The target is a DUF2922 domain-containing protein from Lacticaseibacillus, which may be one domain of a longer chain. The binder is a 71-residue minibinder.

Target sequence: MNDSVQLRLIFATSDGARRTLSLSNISAKPSAETAEALMTTIANTNMFVSKGVVLYARPLEAWYVATTVEQIYQA
Starting binder sequence: SDEEFTRKIEELAREFAGRGVKITVSVTGDRIIISIEHGDKRVILIKENTEEIRGILVLAVPLLAEDLIAQ

The site on the target was mostly greasy. A helix offered Ala37, Leu38, Thr41, Ile42 and Thr45; neighboring strands offered Leu21 and Leu23; and loops added Pro30, Met47 and Phe48. Its polar edge held Arg19 and Tyr56.

The starting binder met this surface with its third strand and second helix. On the strand, Val43 lay against target Phe48 and Leu45 against Thr45. On the helix, Ile56, Leu59, Pro62 and Leu63 covered the target's leucines and their neighbors, while Asp67 formed a salt bridge with Arg19 and a hydrogen bond with Tyr56. This design was the first reference.

Every structure and every verdict on binding here was computed; no laboratory measurement supports any of them.

### Alanine 60 to histidine, aspartate 67 to threonine

The entry for alanine 60 to histidine with aspartate 67 to threonine listed the predicted effect on binding as unfavorable, and the reference stayed. In the binder's second helix, Ala60 had only grazed target Leu38, whereas Asp67 paired with Arg19 and hydrogen-bonded to Tyr56. The mutant could not be placed reliably on the target. Threonine carries no charge to pair with Arg19, which may have contributed, but the histidine changed at the same time.

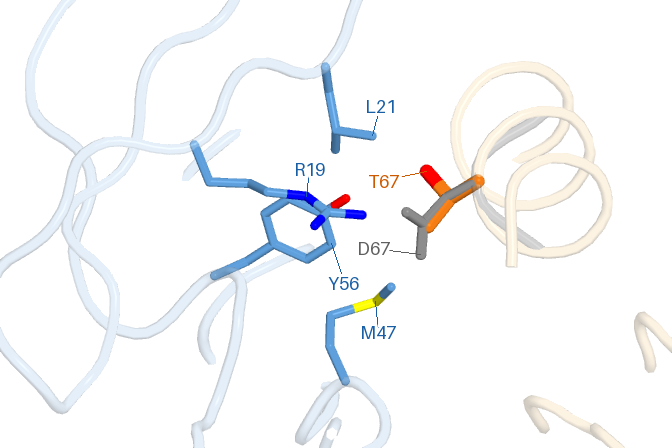
Aspartate 67 to threonine near target residues Arg19, Leu21, Met47 and Tyr56, with the old side chain gray, the new one orange and the target blue. Dashes in these pictures mark polar contacts in a single prediction; the description keeps to bonds found in a majority of the models.

### Arginine 42 to tyrosine, aspartate 67 to leucine

What arginine 42 to tyrosine and aspartate 67 to leucine did to predicted binding was weaken it, so the reference was kept. Arg42, on the third strand, had no lasting contact with the target; Asp67 had its salt bridge to Arg19. Again no trustworthy placement emerged. Leucine could still offer grease to Leu21 but nothing to the charge on Arg19, a likely though unproven cause, since the two mutations were never separated.

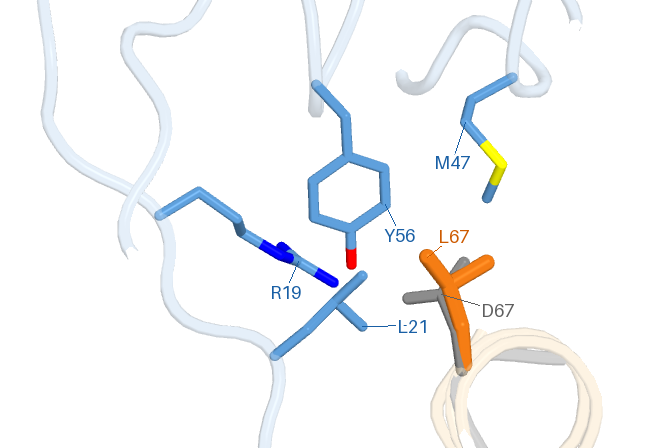
Aspartate 67 to leucine, with target residues Arg19, Leu21, Met47 and Tyr56.

### Leucine 59 to histidine, leucine 64 to alanine

Honestly, the leucine 59 to histidine, leucine 64 to alanine mutant looked like a step backward in the predictions, and the reference stood. Both residues sit on the second helix. Leu59 had covered target Pro30 and Leu38, and Leu64 had lightly touched Ile42. The mutant's binding mode could not be settled. Both changes removed greasy surface from a greasy site, which probably hurt, but the share of each is unknown.

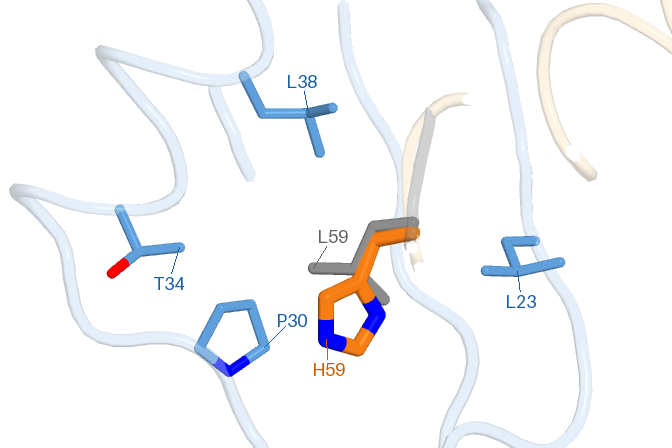
Leucine 59 to histidine, with target residues Leu23, Pro30, Thr34 and Leu38.

### Valine 43 to isoleucine, isoleucine 56 to tryptophan

The entry for valine 43 to isoleucine with isoleucine 56 to tryptophan listed the predicted effect on binding as null, and the reference was retained. The binder settled in a different pose. Residue 43 gave up target Phe48 for slight touches on Ile26 and Pro30, while residue 56 exchanged Ala37, Leu38 and Thr41 for Leu21, Leu23, Ile42 and Phe48. One set of mostly greasy contacts seems to have replaced another at little net gain.

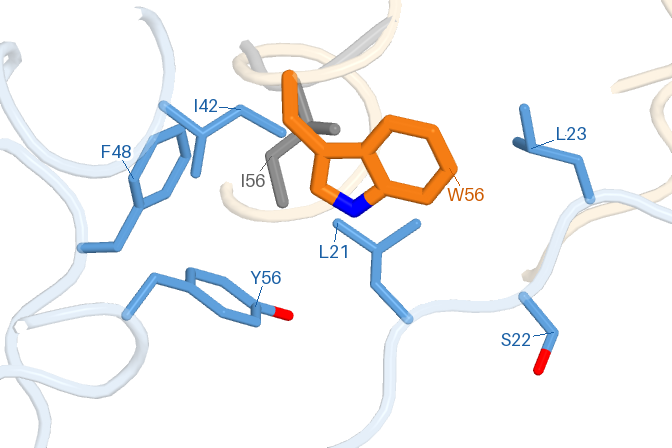
Isoleucine 56 to tryptophan, with target residues Leu21, Ser22, Leu23, Ile42, Phe48 and Tyr56.

### Leucine 63 to methionine

What leucine 63 to methionine did to predicted binding was leave it as it was; the reference did not change. On the second helix, Leu63 had nestled among target Leu9, Leu21, Ser22, Leu23 and Leu38. Methionine kept all of these but Leu38 and added Leu7. Both side chains are greasy and similar in bulk, which fits the even result.

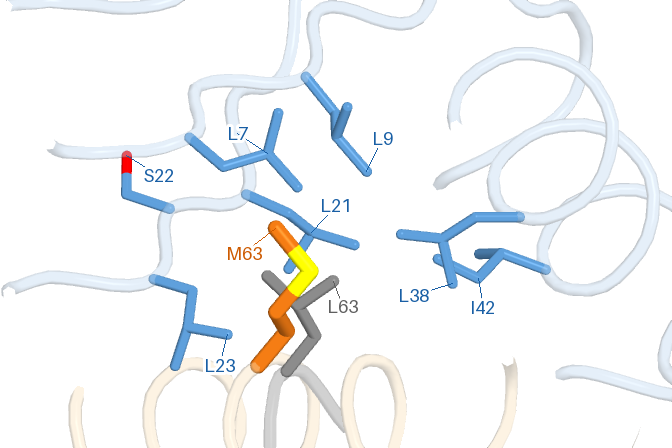
Leucine 63 to methionine, with target residues Leu7, Leu9, Leu21, Ser22, Leu23, Leu38 and Ile42.

### Lysine 47 to leucine

Honestly, the lysine 47 to leucine mutant looked like a large improvement in predicted binding, and it became the new reference. Lys47, on the third strand, had only skimmed target Thr41 and Thr45. Leucine settled against Ala37, Leu38 and Thr41, and the pose shifted: Val43 gained Thr45 and Met47, while Leu45 lost Thr45, Ile56 lost Ala37 and Leu59 lost Leu38. The likely reason is that a greasy side chain suits this patch better than a charged one.

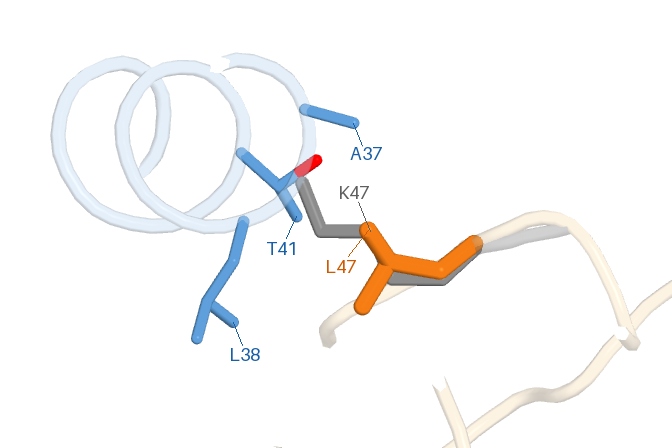
Lysine 47 to leucine, with target residues Ala37, Leu38 and Thr41.

### Leucine 57 to aspartate, glutamine 71 to glycine

The entry for leucine 57 to aspartate with glutamine 71 to glycine listed the predicted effect on binding as strongly unfavorable, leaving the leucine 47 reference in place. Leu57, on the second helix, had made slight contact with target Leu38. Gln71, in the terminal loop, had used its side chain to hydrogen-bond to the backbone of Met47 and had rested on Val49. Both mutated positions lost their contacts, and the pose changed. Glycine has no side chain to replace glutamine's, but aspartate's part cannot be separated from it.

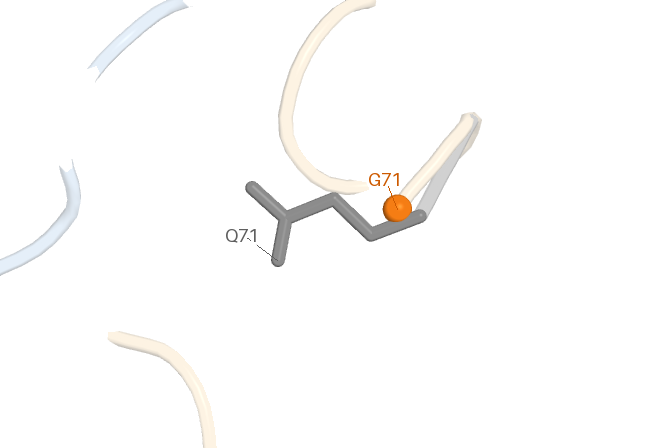
Glutamine 71 to glycine, with no target residue close enough to be drawn.

### Isoleucine 46 to proline, leucine 47 to isoleucine

What isoleucine 46 to proline and leucine 47 to isoleucine did to predicted binding was strengthen it, and the pair was carried forward as the new reference. On the third strand, residue 46 went from a slight touch on target Thr41 to a hydrogen bond with it through the binder's backbone. Isoleucine 47 kept leucine's contacts with Ala37, Leu38 and Thr41, and neighboring Leu45 gained Ile42. The added contacts may explain the gain, but neither mutation can claim it alone.

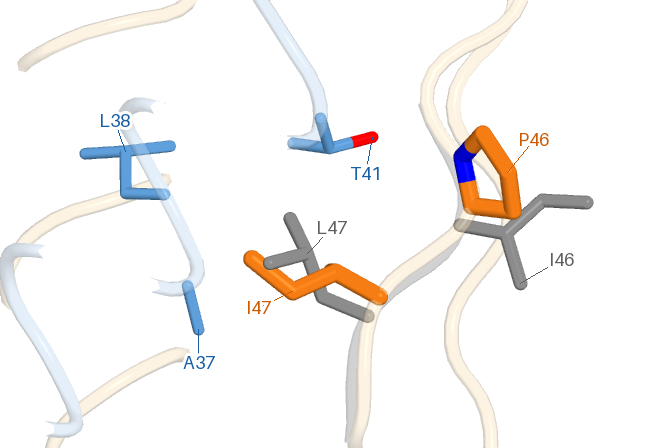
Leucine 47 to isoleucine and isoleucine 46 to proline, with target residues Ala37, Leu38 and Thr41.

### Isoleucine 56 to methionine

Honestly, the isoleucine 56 to methionine mutant looked like a step backward in predicted binding, and the reference stayed. In the new reference, Ile56 on the second helix touched target Leu7, Pro30, Thr34 and Leu38. Methionine kept Pro30 and Leu38 but swapped the others for Leu23 and Ala35. Nearby, Glu52 lost a hydrogen bond to Ser31 and its contact with Thr34, and Ala60 lost Leu23. Since methionine is also greasy, the loss probably lay in fit rather than polarity.

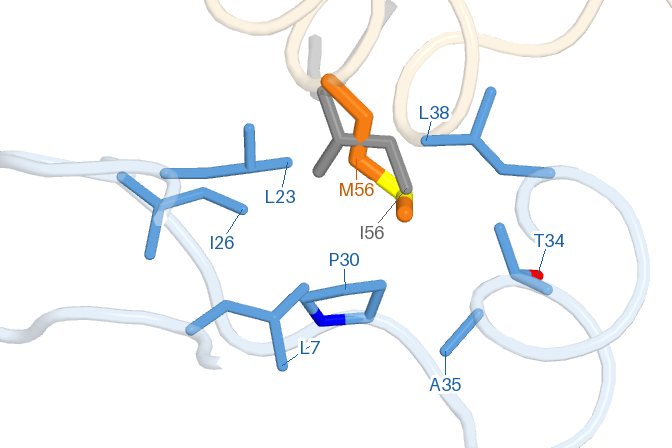
Isoleucine 56 to methionine, with target residues Leu7, Leu23, Ile26, Pro30, Thr34, Ala35 and Leu38.

### Leucine 57 to phenylalanine, leucine 64 to methionine

The entry for leucine 57 to phenylalanine with leucine 64 to methionine listed the predicted effect on binding as strongly unfavorable, and the reference held. Both positions are on the second helix. Leu57 only brushed target Leu38, but Leu64 now sat against Ile42, Phe48 and Tyr56. The model lost its grip on how this mutant docks. Both replacements are greasy, so polarity offers no explanation, and the contacts do not show which mutation mattered.

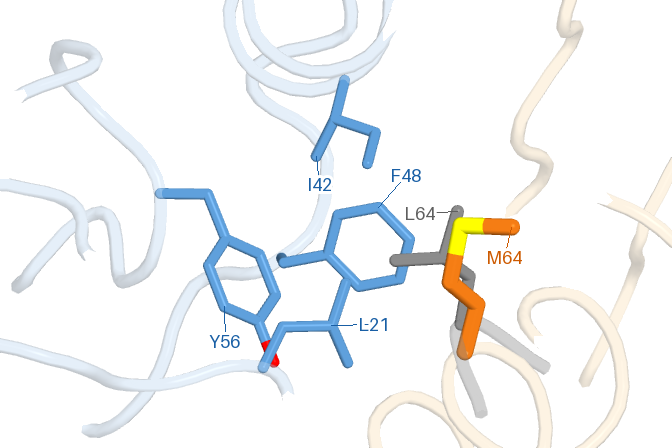
Leucine 64 to methionine, with target residues Leu21, Ile42, Phe48 and Tyr56.

### Valine 43 to asparagine

What valine 43 to asparagine did to predicted binding was weaken it, so the reference was kept. Val43, on the third strand, had lain against target Thr45, Met47 and Phe48. Asparagine kept all three and even added a hydrogen bond to Thr45, while Leu45 lost Ile42. A polar side chain beside Met47 and Phe48 was probably a poor trade, despite the new bond.

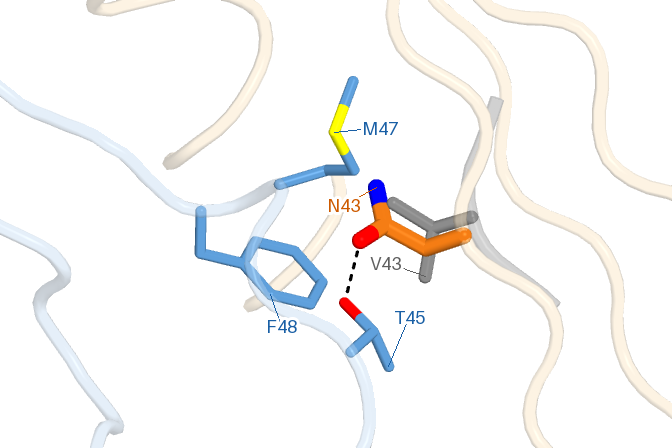
Valine 43 to asparagine, with target residues Thr45, Met47 and Phe48.

### Leucine 45 to lysine

Honestly, the leucine 45 to lysine mutant looked like a large step backward in predicted binding, and the reference stood. Leu45, on the third strand, had covered target Thr41 and Ile42. With lysine there, no dependable pose was found. A charge facing Ile42 is the likely culprit.

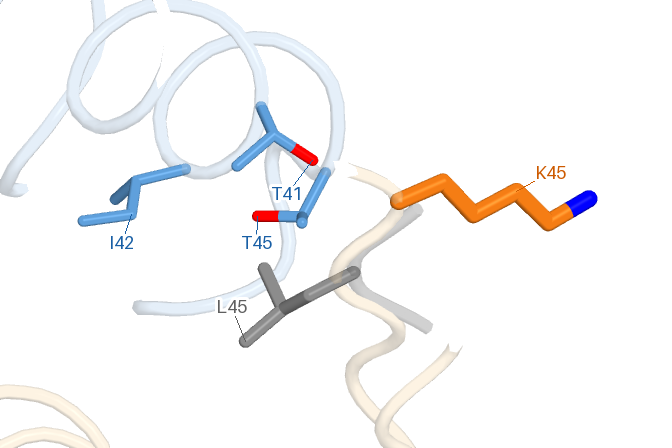
Leucine 45 to lysine, with target residues Thr41, Ile42 and Thr45.

### Leucine 64 to glycine

The entry for leucine 64 to glycine listed the predicted effect on binding as strongly unfavorable, and the reference was unchanged. This single mutation removed the side chain that had met target Ile42, Phe48 and Tyr56 from the second helix, and the docked arrangement became uncertain. The missing greasy bulk probably accounts for much of the loss.

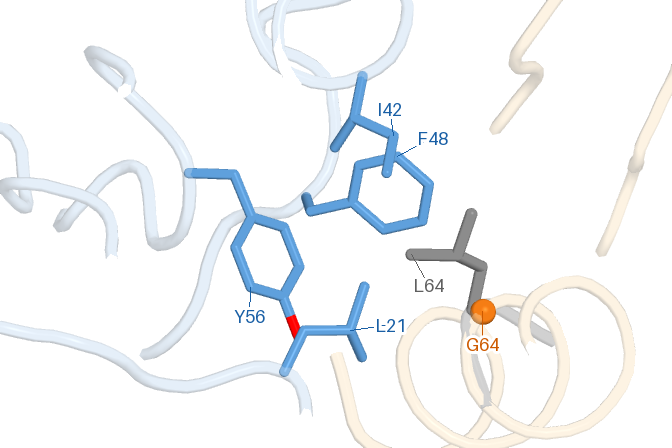
Leucine 64 to glycine, with target residues Leu21, Ile42, Phe48 and Tyr56.

### Isoleucine 47 to valine, leucine 64 to isoleucine

What isoleucine 47 to valine and leucine 64 to isoleucine did to predicted binding was weaken it severely; the reference remained. Ile47 had held target Ala37, Leu38 and Thr41 from the strand, and Leu64 had held Ile42, Phe48 and Tyr56 from the helix. No firm pose survived. Both changes were small and stayed greasy, so the size of the drop hints at a demand for exact shape, at one position or both.

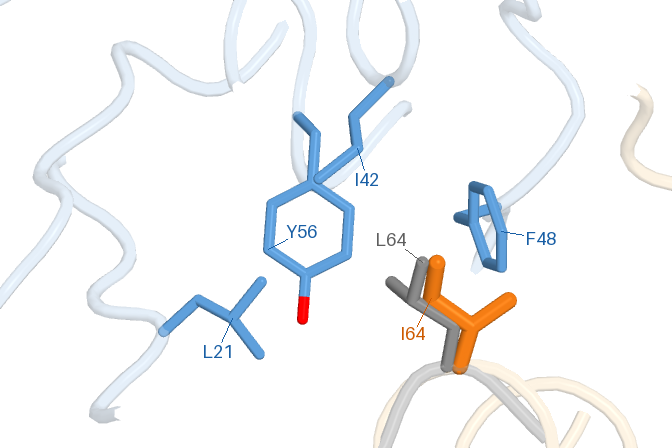
Leucine 64 to isoleucine, with target residues Leu21, Ile42, Phe48 and Tyr56.

### Leucine 45 to isoleucine

Honestly, the leucine 45 to isoleucine mutant looked like a wash in predicted binding, and the reference was retained. Isoleucine kept the strand's contact with target Thr41 but gave up Ile42. The two side chains are equally greasy and equal in size, which may be why so little changed.

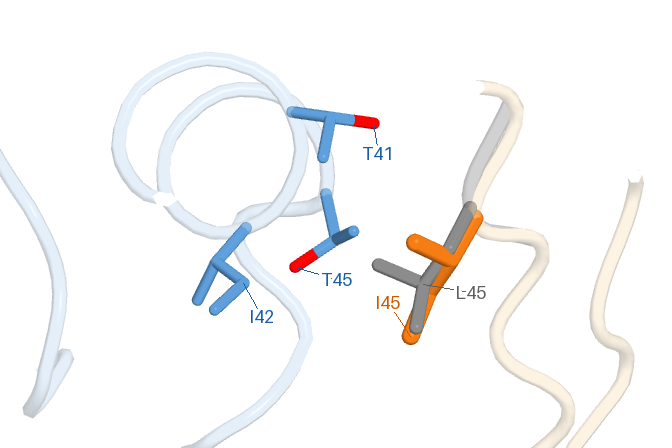
Leucine 45 to isoleucine, with target residues Thr41, Ile42 and Thr45.

### Leucine 64 to valine

The entry for leucine 64 to valine listed the predicted effect on binding as strongly unfavorable, so the reference stayed. Leucine had reached target Ile42, Phe48 and Tyr56; with valine, the model gave no clear placement. Valine is greasy but smaller, and probably filled this spot too poorly.

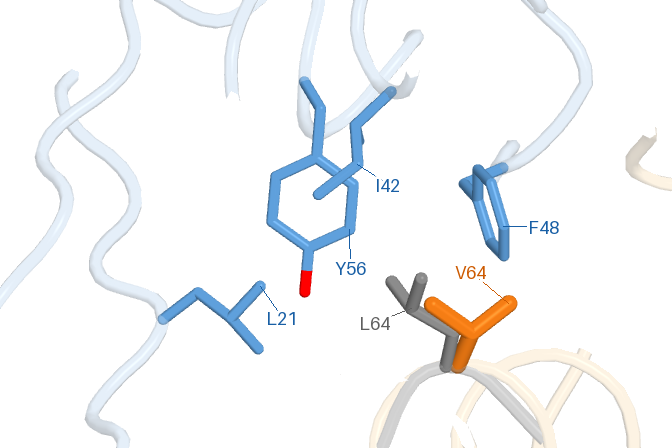
Leucine 64 to valine, with target residues Leu21, Ile42, Phe48 and Tyr56.

### Glutamate 52 to lysine

What glutamate 52 to lysine did to predicted binding was weaken it, and the reference was kept. Glu52, on the second helix, had hydrogen-bonded to target Ser31, at both side chain and backbone, and to Thr34, while resting on Pro30. Lysine lost all of this and touched only Ala28. The lost hydrogen bonds, along with the reversed charge, probably explain the decline.

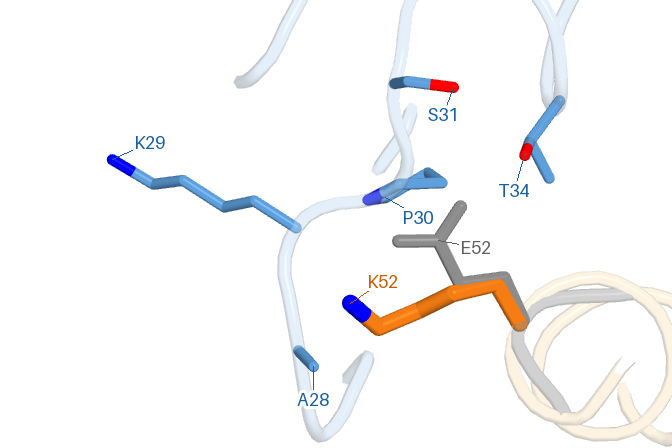
Glutamate 52 to lysine, with target residues Ala28, Lys29, Pro30, Ser31 and Thr34.

### The final design

The best design overall was the starting binder with proline at 46 and isoleucine at 47. It was predicted to bind far better than the start, with a confidently modelled interface.

Final binder sequence: SDEEFTRKIEELAREFAGRGVKITVSVTGDRIIISIEHGDKRVILPIENTEEIRGILVLAVPLLAEDLIAQ

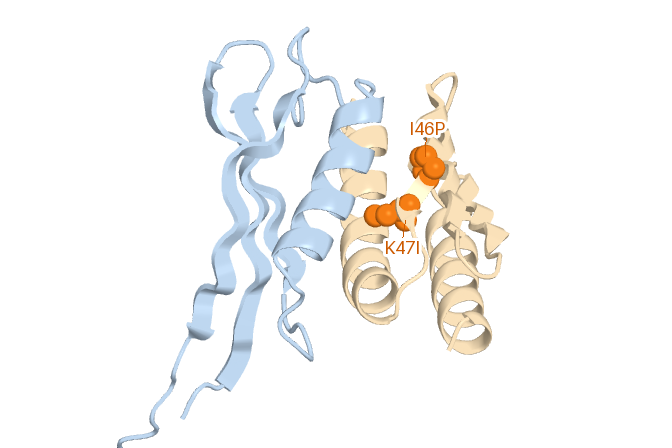
The whole final complex, target pale blue and binder pale orange, with the side chains that differ from the start as orange spheres.

### What this target wants from a binder

The predictions favor a greasy strand laid against the target's helix. Position 47 should be leucine or isoleucine, facing Ala37, Leu38 and Thr41; lysine there was much poorer. Position 45 accepts leucine or isoleucine but not lysine, and position 43 favors valine over asparagine. Proline 46 came in a winning pair, so its own worth is unproven.

On the helix, leucine 64 appears most exacting: glycine and valine each failed badly alone, and alanine, methionine and isoleucine fared poorly in company with other mutations. Isoleucine 56 is preferred to methionine, while position 63 takes leucine or methionine equally well.

At the polar edges, glutamate 52 suits Ser31 and Thr34, and lysine should be avoided there. Keeping aspartate 67 opposite Arg19 and glutamine 71 near Met47 and Val49 looks prudent, though their replacements were only tested alongside other changes.